The target is a DUF1330 domain-containing protein from Pseudomonadota.

Target sequence: MNNPALFVAEFEISDAEGMTPYLTQIGATLEPFGGRLVSLDHNVVSLEGDTVKGGMAVIAFDDMEKAQAWYHSAAYQAIIPIRQKAARTRAYIIDGLAQ

Starting nanobody, numbered sequentially along the chain: QVQLVESGGALVQPGGSLRLSCAASGFSIRLYTIRWYRQAPGKEREWVAAIIPFIDVKTYEDSVKGRFTISRDDARNTVYLQMNSLKPEDTAVYYCAATKLFVPVGLRDNSNNDHWGQGTQVTVSS

Backbone model:
């Protein structure tokens, strides 16, 4: 059994209307890879360290291979410029624990 | 249980105003796209307006722009449709519907909503 993987993004949206095409298209890019939205929030509660200035998204995948294949897929790569023009993003993928 | 419940439909005179509510339970509206549709007698259901609450982006069908305003109240988990300058052609049953964010649907898509309300009747006549 492979460990689940989590795509984590911290983002600050500068152009909400410009972000709309990304939000309406990302689901189609996730579906072949089993990506599932776990959390999407602007009201991050900062506890220690530097404050998260914007929001966060967490997307789960069944394993690290699927998460990376999604990120590098032609479909997702095609919409990344839409997100990058409308928001500043810091993103990474981490392992989860097997359940 | 997941529900959408519309309210606020009424009989009004031409030029009048109404505010419709779409109250959601069992899910958070900020993680969904919320859409209003309407269906007049003998016609197909048509898209009216949409909101993505998370980023507060709103879109409208051309015939209602400037007259209708979609809004939200996150604390009440409710979306509103303020309808001003009502015309007889606005007479219809109004439905709200919801689709999770990141489901592959367009803002106007009629076929892929996860949840629908039962509708509220708006009648505009003398």
């Amino acid at each position: 059994m492979n460990n689940p993987a989590l795509f984590v993004a911290e983002f600050e949206i500068s152009d909400a209307e410009g972000m709309t095409p990304y939000l309406t298209q990302i689901g189609a890019t996730l579906e072949p890879f089993g990506g599932r939205l776990v959390s999407l929030d602007h009201n991050v509660v900062s506890l220690e360290g530097d404050t998260v200035k914007g929001g966060m998204a967490v997307i789960a995948f069944d394993d690290m291979e699927k998460a990376q294949a999604w990120y590098h897929s032609a479909a997702y790569q095609a919409i990344i410029p839409i997100r990058q023009k409308a928001a500043r993003t810091r993103a990474y993928i981490i392992d989860g624990l097997a359940q | 249980q997941v529900q959408l419940v519309e309210s606020g439909g009424a009989l009004v005179q031409p030029g009048g105003s109404l505010r419709l509510s779409c109250a959601a339970s069992g899910f958070s509206i900020r993680l969904y796209t919320i859409r209003w549709y309407r269906q007049a007698p003998g016609k197909e259901r048509e898209w009216v307006a949409a909101i993505i609450p998370f980023i507060d982006v709103k879109t409208y069908e051309d015939s209602v722009k400037g007259r209708f305003t979609i809004s939200r109240d996150d604390a009440r988990n409710t979306v509103y449709l303020q309808m001003n300058s009502l015309k007889p052609e606005d007479t219809a049953v109004y439905y709200c519907a919801a689709t999770k964010l990141f489901v592959p649907v367009g803002l106007r898509d009629n076929s892929n909503n996860d949840h629908w309300g039962q509708g509220t009747q708006v009648t505009v006549s003398s």

All structures and binding changes here are computed predictions, not measurements.

## Trial 1: positions 54 and 101

With tyrosine in place of Phe54 (CDR2) and asparagine in place of Leu101 (CDR3), predicted affinity is much lower, so the starting nanobody remains the incumbent, the best design so far. Phe54 rests against the target's Phe11, Leu40, Asp41 and His42, while Leu101 only grazes target Leu40. The variant has no reliable placement on the target. Burying a new hydroxyl may be costly, but either mutation could be responsible.

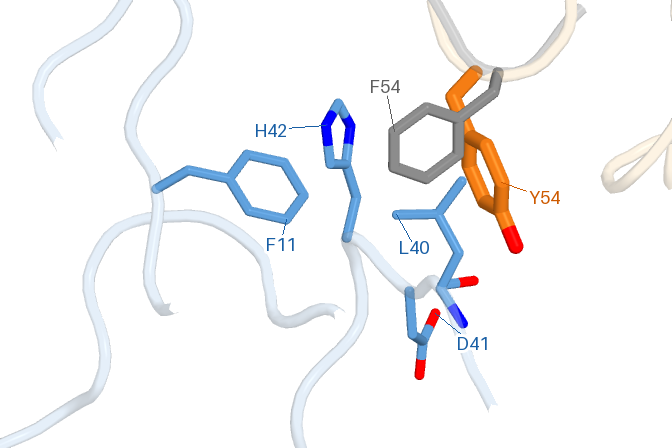
Tyrosine (orange) in place of Phe54 (gray), overlaid on the earlier pose beside target Phe11, Leu40, Asp41 and His42 (blue). The close-ups each come from a single predicted structure, whose polar contacts are dashed; only those that persist from model to model count as bonds in the text.

## Trial 2: positions 31, 33 and 103

Threonine in place of Leu31 and isoleucine in place of Thr33 (both CDR1), with glycine in place of Val103 (CDR3), are predicted to boost binding. All three carry forward.

Position 31 loosens its contact with target Leu40, Ile33 begins to brush target Thr24, and position 103 shifts its light touch from target Thr24 to Gly27. The binder's Pro104 and Leu107 lose their packing against target Ala28 and Thr20, respectively. These thinner contacts do not explain the gain.

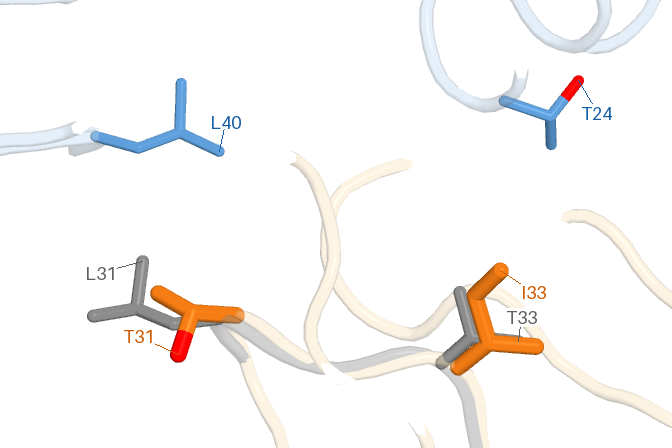
Threonine in place of Leu31 and isoleucine in place of Thr33, with target Thr24 and Leu40.

## Trial 3: positions 55, 102 and 103

The predicted effect of phenylalanine in place of Ile55 (CDR2), histidine in place of Phe102 (CDR3) and tyrosine in place of Gly103 is strongly negative. In the incumbent, Ile55 meets target Ala16 and Leu23, and Phe102 sits in a hydrophobic patch formed by target Leu23, Ile26, Leu30, Leu37 and Ile59. No dependable complex emerges for the variant. Polar histidine probably suits that patch poorly, and the two enlarged side chains may add crowding.

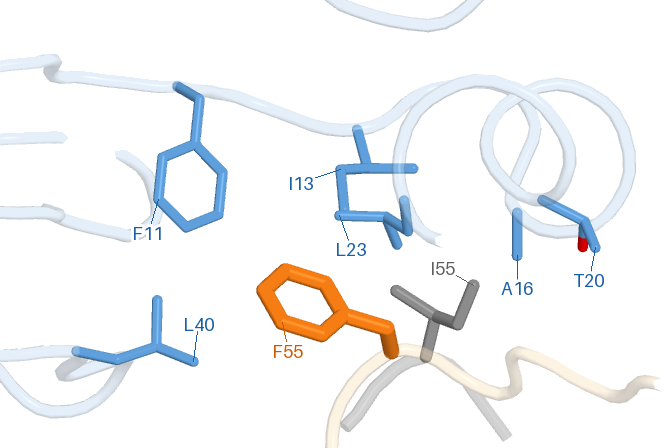
Phenylalanine in place of Ile55, with target residues including Ile13, Ala16, Thr20 and Leu23.

## Trial 4: positions 55 and 102

Tyrosine in place of Ile55 and histidine in place of Phe102 are predicted to diminish binding sharply. The same hydrophobic contacts are at stake, and the binding mode is again uncertain. Since the binder keeps Gly103, changes at 55 and 102 are enough for a large loss, though their shares cannot be separated.

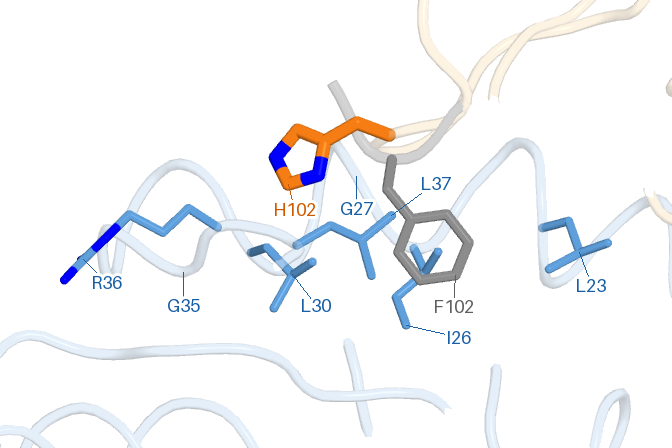
Histidine in place of Phe102, overlaid on the earlier pose near target Leu23, Ile26, Leu30 and Leu37.

## Trial 5: positions 111 and 112

Predicted affinity is higher with glycine in place of Ser111 and proline in place of Asn112, and this variant becomes the incumbent. Neither CDR3 position makes lasting contact with the target, before or after. Elsewhere in the loop, Gly103 gains a backbone-to-backbone hydrogen bond with target Ala28, and Leu107 settles against target Thr24. Glycine and proline often favor turns, so the pair may help by reshaping the loop.

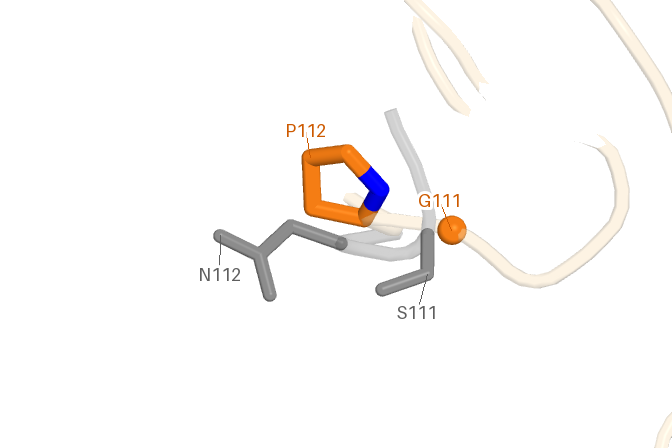
Glycine in place of Ser111 and proline in place of Asn112, with no target residue close enough to show.

## Trial 6: positions 54 and 104

Glutamate in place of Phe54 and tyrosine in place of Pro104 have a large negative predicted effect. The variant cannot be placed with confidence. Glutamate would remove the ring lying against target Phe11 and Leu40 and bring a negative charge near target Asp41. Losing Pro104, which now leans on target Glu31, could also loosen CDR3.

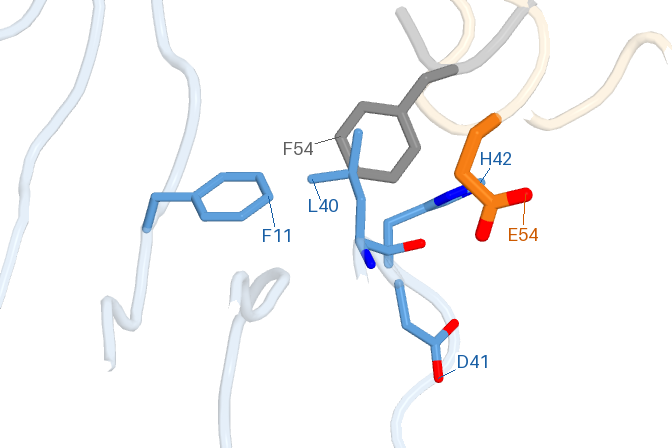
Glutamate in place of Phe54, with target Phe11, Leu40, Asp41 and His42.

## Trial 7: positions 31, 54 and 102

Phenylalanine in place of Thr31, tyrosine in place of Phe54 and leucine in place of Phe102 leave predicted affinity far lower. The incumbent's Thr31 lies against target Leu37, where a large ring may not fit. Leucine keeps position 102 hydrophobic but may fill the patch less well, and tyrosine again adds a hydroxyl at 54. Without a trustworthy modelled complex, all three remain suspects.

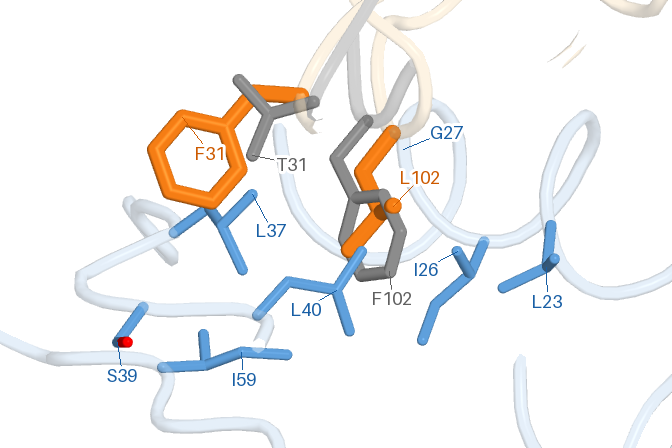
Leucine in place of Phe102 and phenylalanine in place of Thr31, near target Leu23, Ile26, Leu37, Leu40 and Ile59.

## Trial 8: positions 101, 102 and 107

Together, tryptophan in place of Leu101, lysine in place of Phe102 and tyrosine in place of Leu107 are predicted to diminish binding greatly. In the incumbent, Leu101 contacts target Leu23, and Leu107 holds target Thr24 through packing and a backbone hydrogen bond. The new contacts are unresolved, but burying lysine's charge in the hydrophobic patch is a likely penalty.

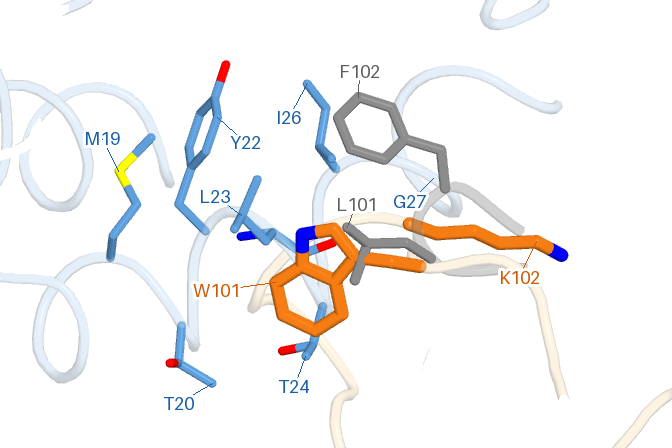
Lysine in place of Phe102 and tryptophan in place of Leu101, overlaid on the earlier pose near target Thr20, Leu23, Thr24 and Ile26.

## Trial 9: positions 101 and 107

For arginine in place of Leu101 and proline in place of Leu107, the predicted effect is strongly negative. No convincing arrangement appears, even with the binder's Phe102 intact. Arginine would put a charge beside target Leu23. Proline restricts the backbone and lacks an amide hydrogen, so it may disrupt the bond to target Thr24.

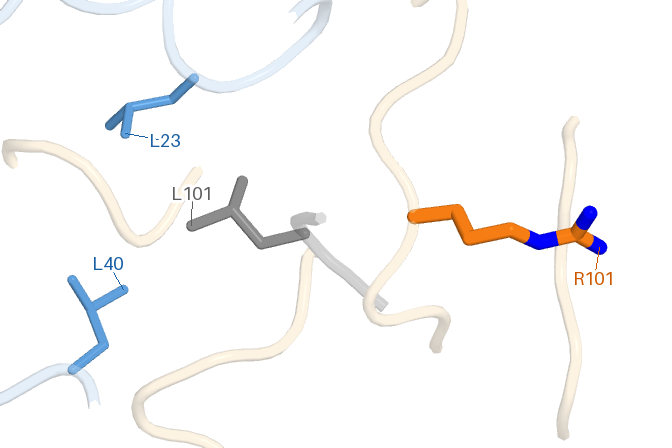
Arginine in place of Leu101, overlaid on the earlier pose beside target Leu23 and Leu40.

## Trial 10: positions 33, 102 and 105

Predicted affinity is much lower with serine in place of Ile33, lysine in place of Phe102 and isoleucine in place of Val105 (CDR3). Ile33 and Val105 only skim target Thr24, with Val105 also brushing target Ala28. The loss of the well-packed Phe102 is therefore the likeliest cause, although the variant's placement is too uncertain to check.

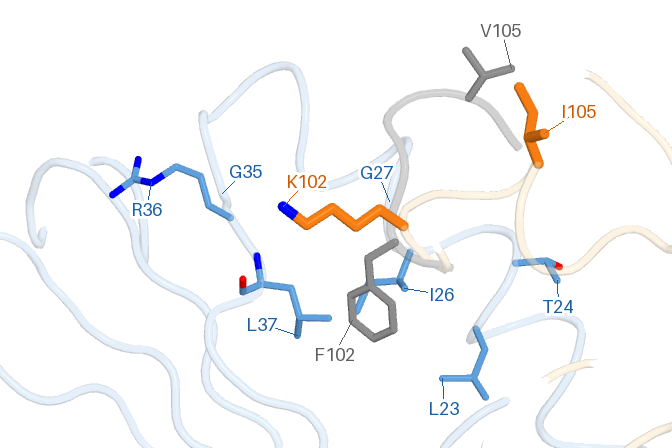
Lysine in place of Phe102 and isoleucine in place of Val105, overlaid on the earlier pose near target Leu23, Thr24, Ile26 and Leu37.

## Trial 11: positions 106 and 110

Serine in place of Gly106 and aspartate in place of Asn110, both in CDR3, have a positive predicted effect and join the incumbent. Ser106 keeps glycine's light contacts with target Thr24 and Ala28 and also grazes target Gln25. Position 110 still has no steady partner, while the binder's Thr31 gains packing against target Leu40. A small polar side chain may suit this partly polar helix surface, or the benefit may be indirect.

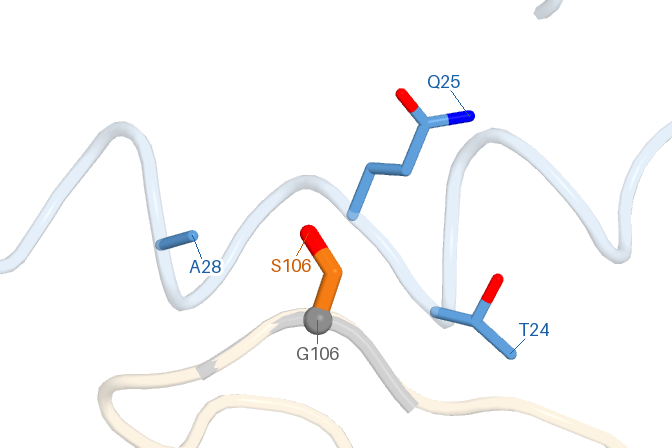
Serine in place of Gly106, with target Thr24, Gln25 and Ala28.

## Trial 12: positions 53, 100 and 105

Valine in place of Pro53 (CDR2), arginine in place of Lys100 (CDR3) and serine in place of Val105 are predicted to boost binding, giving a new incumbent. Positions 53 and 100 have no persistent target contact in either design, and Ser105 skims target Thr24 and Ala28 as valine does. The binder's Phe102 regains contact with target Leu30, which has lapsed in the preceding designs, so the mutations may help seat the ring.

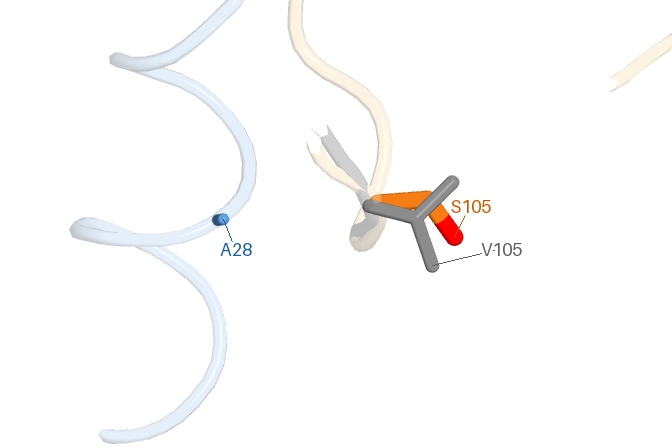
Serine in place of Val105, with target Ala28.

## Trial 13: positions 102 and 103

With serine in place of Phe102 and glutamine in place of Gly103, predicted affinity is far lower. Ser102 gives up the ring's hydrophobic packing and merely brushes target Gly27 and Leu37, while Gln103 only grazes that same glycine. The binder's Leu107 loses both its packing and its hydrogen bond with target Thr24. Pro104 gains contact with target Gly27 and Ala28, which apparently cannot make up for the vacated patch.

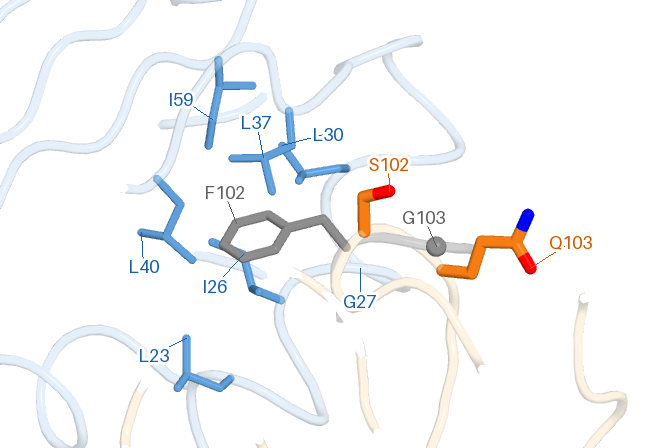
Serine in place of Phe102 and glutamine in place of Gly103, near target Leu23, Ile26, Gly27, Leu30, Leu37 and Ile59.

## Trial 14: positions 104 and 107

The predicted effect is negative for asparagine in place of Pro104 and histidine in place of Leu107. Local contacts survive: Asn104 still meets target Glu31, and His107 keeps the packing and backbone bond with target Thr24. However, the binder's Phe102 loses touch with target Leu30, suggesting that one or both original residues help position the loop.

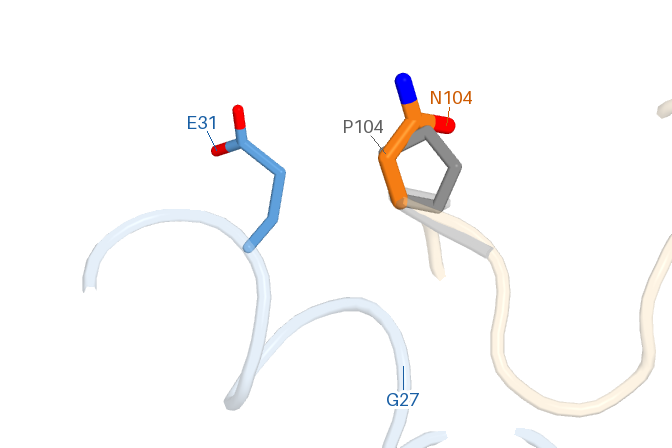
Asparagine in place of Pro104, with target Gly27 and Glu31.

## Trial 15: positions 30, 55 and 103

Lysine in place of Arg30 (CDR1), alanine in place of Ile55 and arginine in place of Gly103 are predicted to diminish binding severely. Lysine retains the salt bridge to target Asp41 but loses arginine's hydrogen bond to the backbone of target Leu40. The short alanine hardly reaches target Ala16 and Leu23.

Arg103 makes only glancing contact with target Thr24 and Gly27. CDR3 also seems to shift, as Pro104 moves onto target Gly27 and Ala28 and Leu107 loses its bond to target Thr24. Trial 13 shows a similar shift, so a side chain at 103 may distort the loop.

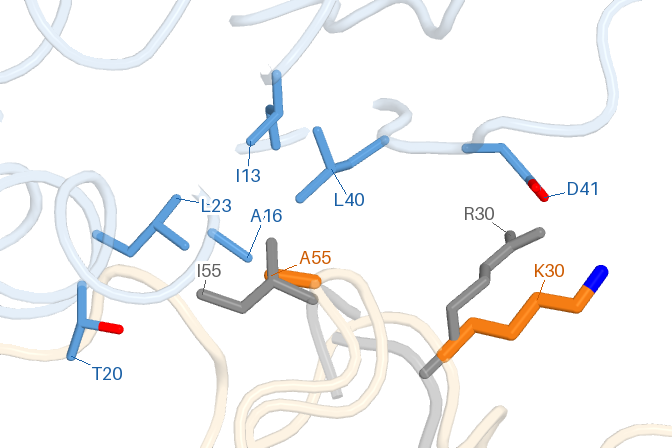
Alanine in place of Ile55 and lysine in place of Arg30, near target Ala16, Leu23, Leu40 and Asp41.

## Trial 16: positions 101, 102 and 107

Tryptophan in place of both Leu101 and Phe102, with tyrosine in place of Leu107, gives much lower predicted affinity. Trp101 packs against target Leu23 and Leu40 more fully than leucine does, and the binder's Ile55 picks up target Thr20. But Trp102 loses target Leu23 while keeping the rest of the patch, and Tyr107 lets go of target Thr24 entirely. The larger rings may add local packing at the expense of the loop's overall fit.

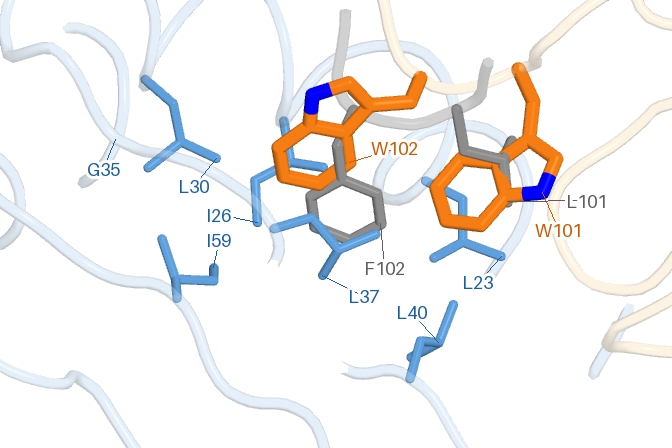
Tryptophan in place of both Phe102 and Leu101, near target Leu23, Ile26, Leu30, Leu37, Leu40 and Ile59.

The best design overall is the incumbent from trial 12, which also carries the mutations of trials 2, 5 and 11. Its predicted affinity is far higher than the starting nanobody's, and its interface is modelled with confidence.

Final sequence: QVQLVESGGALVQPGGSLRLSCAASGFSIRTYIIRWYRQAPGKEREWVAAIIVFIDVKTYEDSVKGRFTISRDDARNTVYLQMNSLKPEDTAVYYCAATRLFGPSSLRDDGPNDHWGQGTQVTVSS

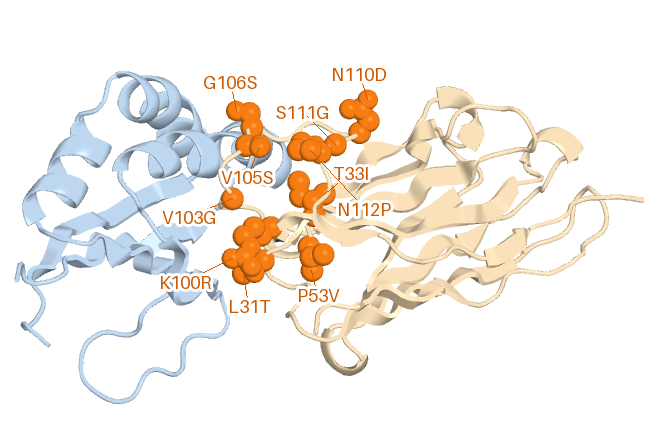
The final complex, with the target in pale blue, the binder in pale orange and the side chains that differ from the start as orange spheres.

Against this target, the predictions favor two phenylalanine anchors on the binder. Phe102 fills the patch of target Leu23, Ile26, Leu30, Leu37 and Ile59, and Phe54 lies against target Phe11, Leu40, Asp41 and His42. Every variant replacing either fares much worse, though each also carries other mutations.

Aliphatic CDR2 side chains support these anchors: Ile52 on target Thr20, Ile55 on target Ala16 and Leu23, and Val57 on target Ala16 and Glu17. In CDR1, Arg30 pairs with target Asp41 and bonds to the backbone of target Leu40, while the compact Thr31 meets target Leu37 and Leu40. In CDR3, Pro104 rests on target Glu31 and Leu107 holds target Thr24.

The predictions argue against polar or charged replacements at the anchors, shrinking position 55, and crowding CDR3 with large side chains. They favor keeping the anchors and adjusting the loops around them, with glycine at 103, serines at 105 and 106, and a glycine-proline pair at 111 and 112 all appearing in the beneficial combinations.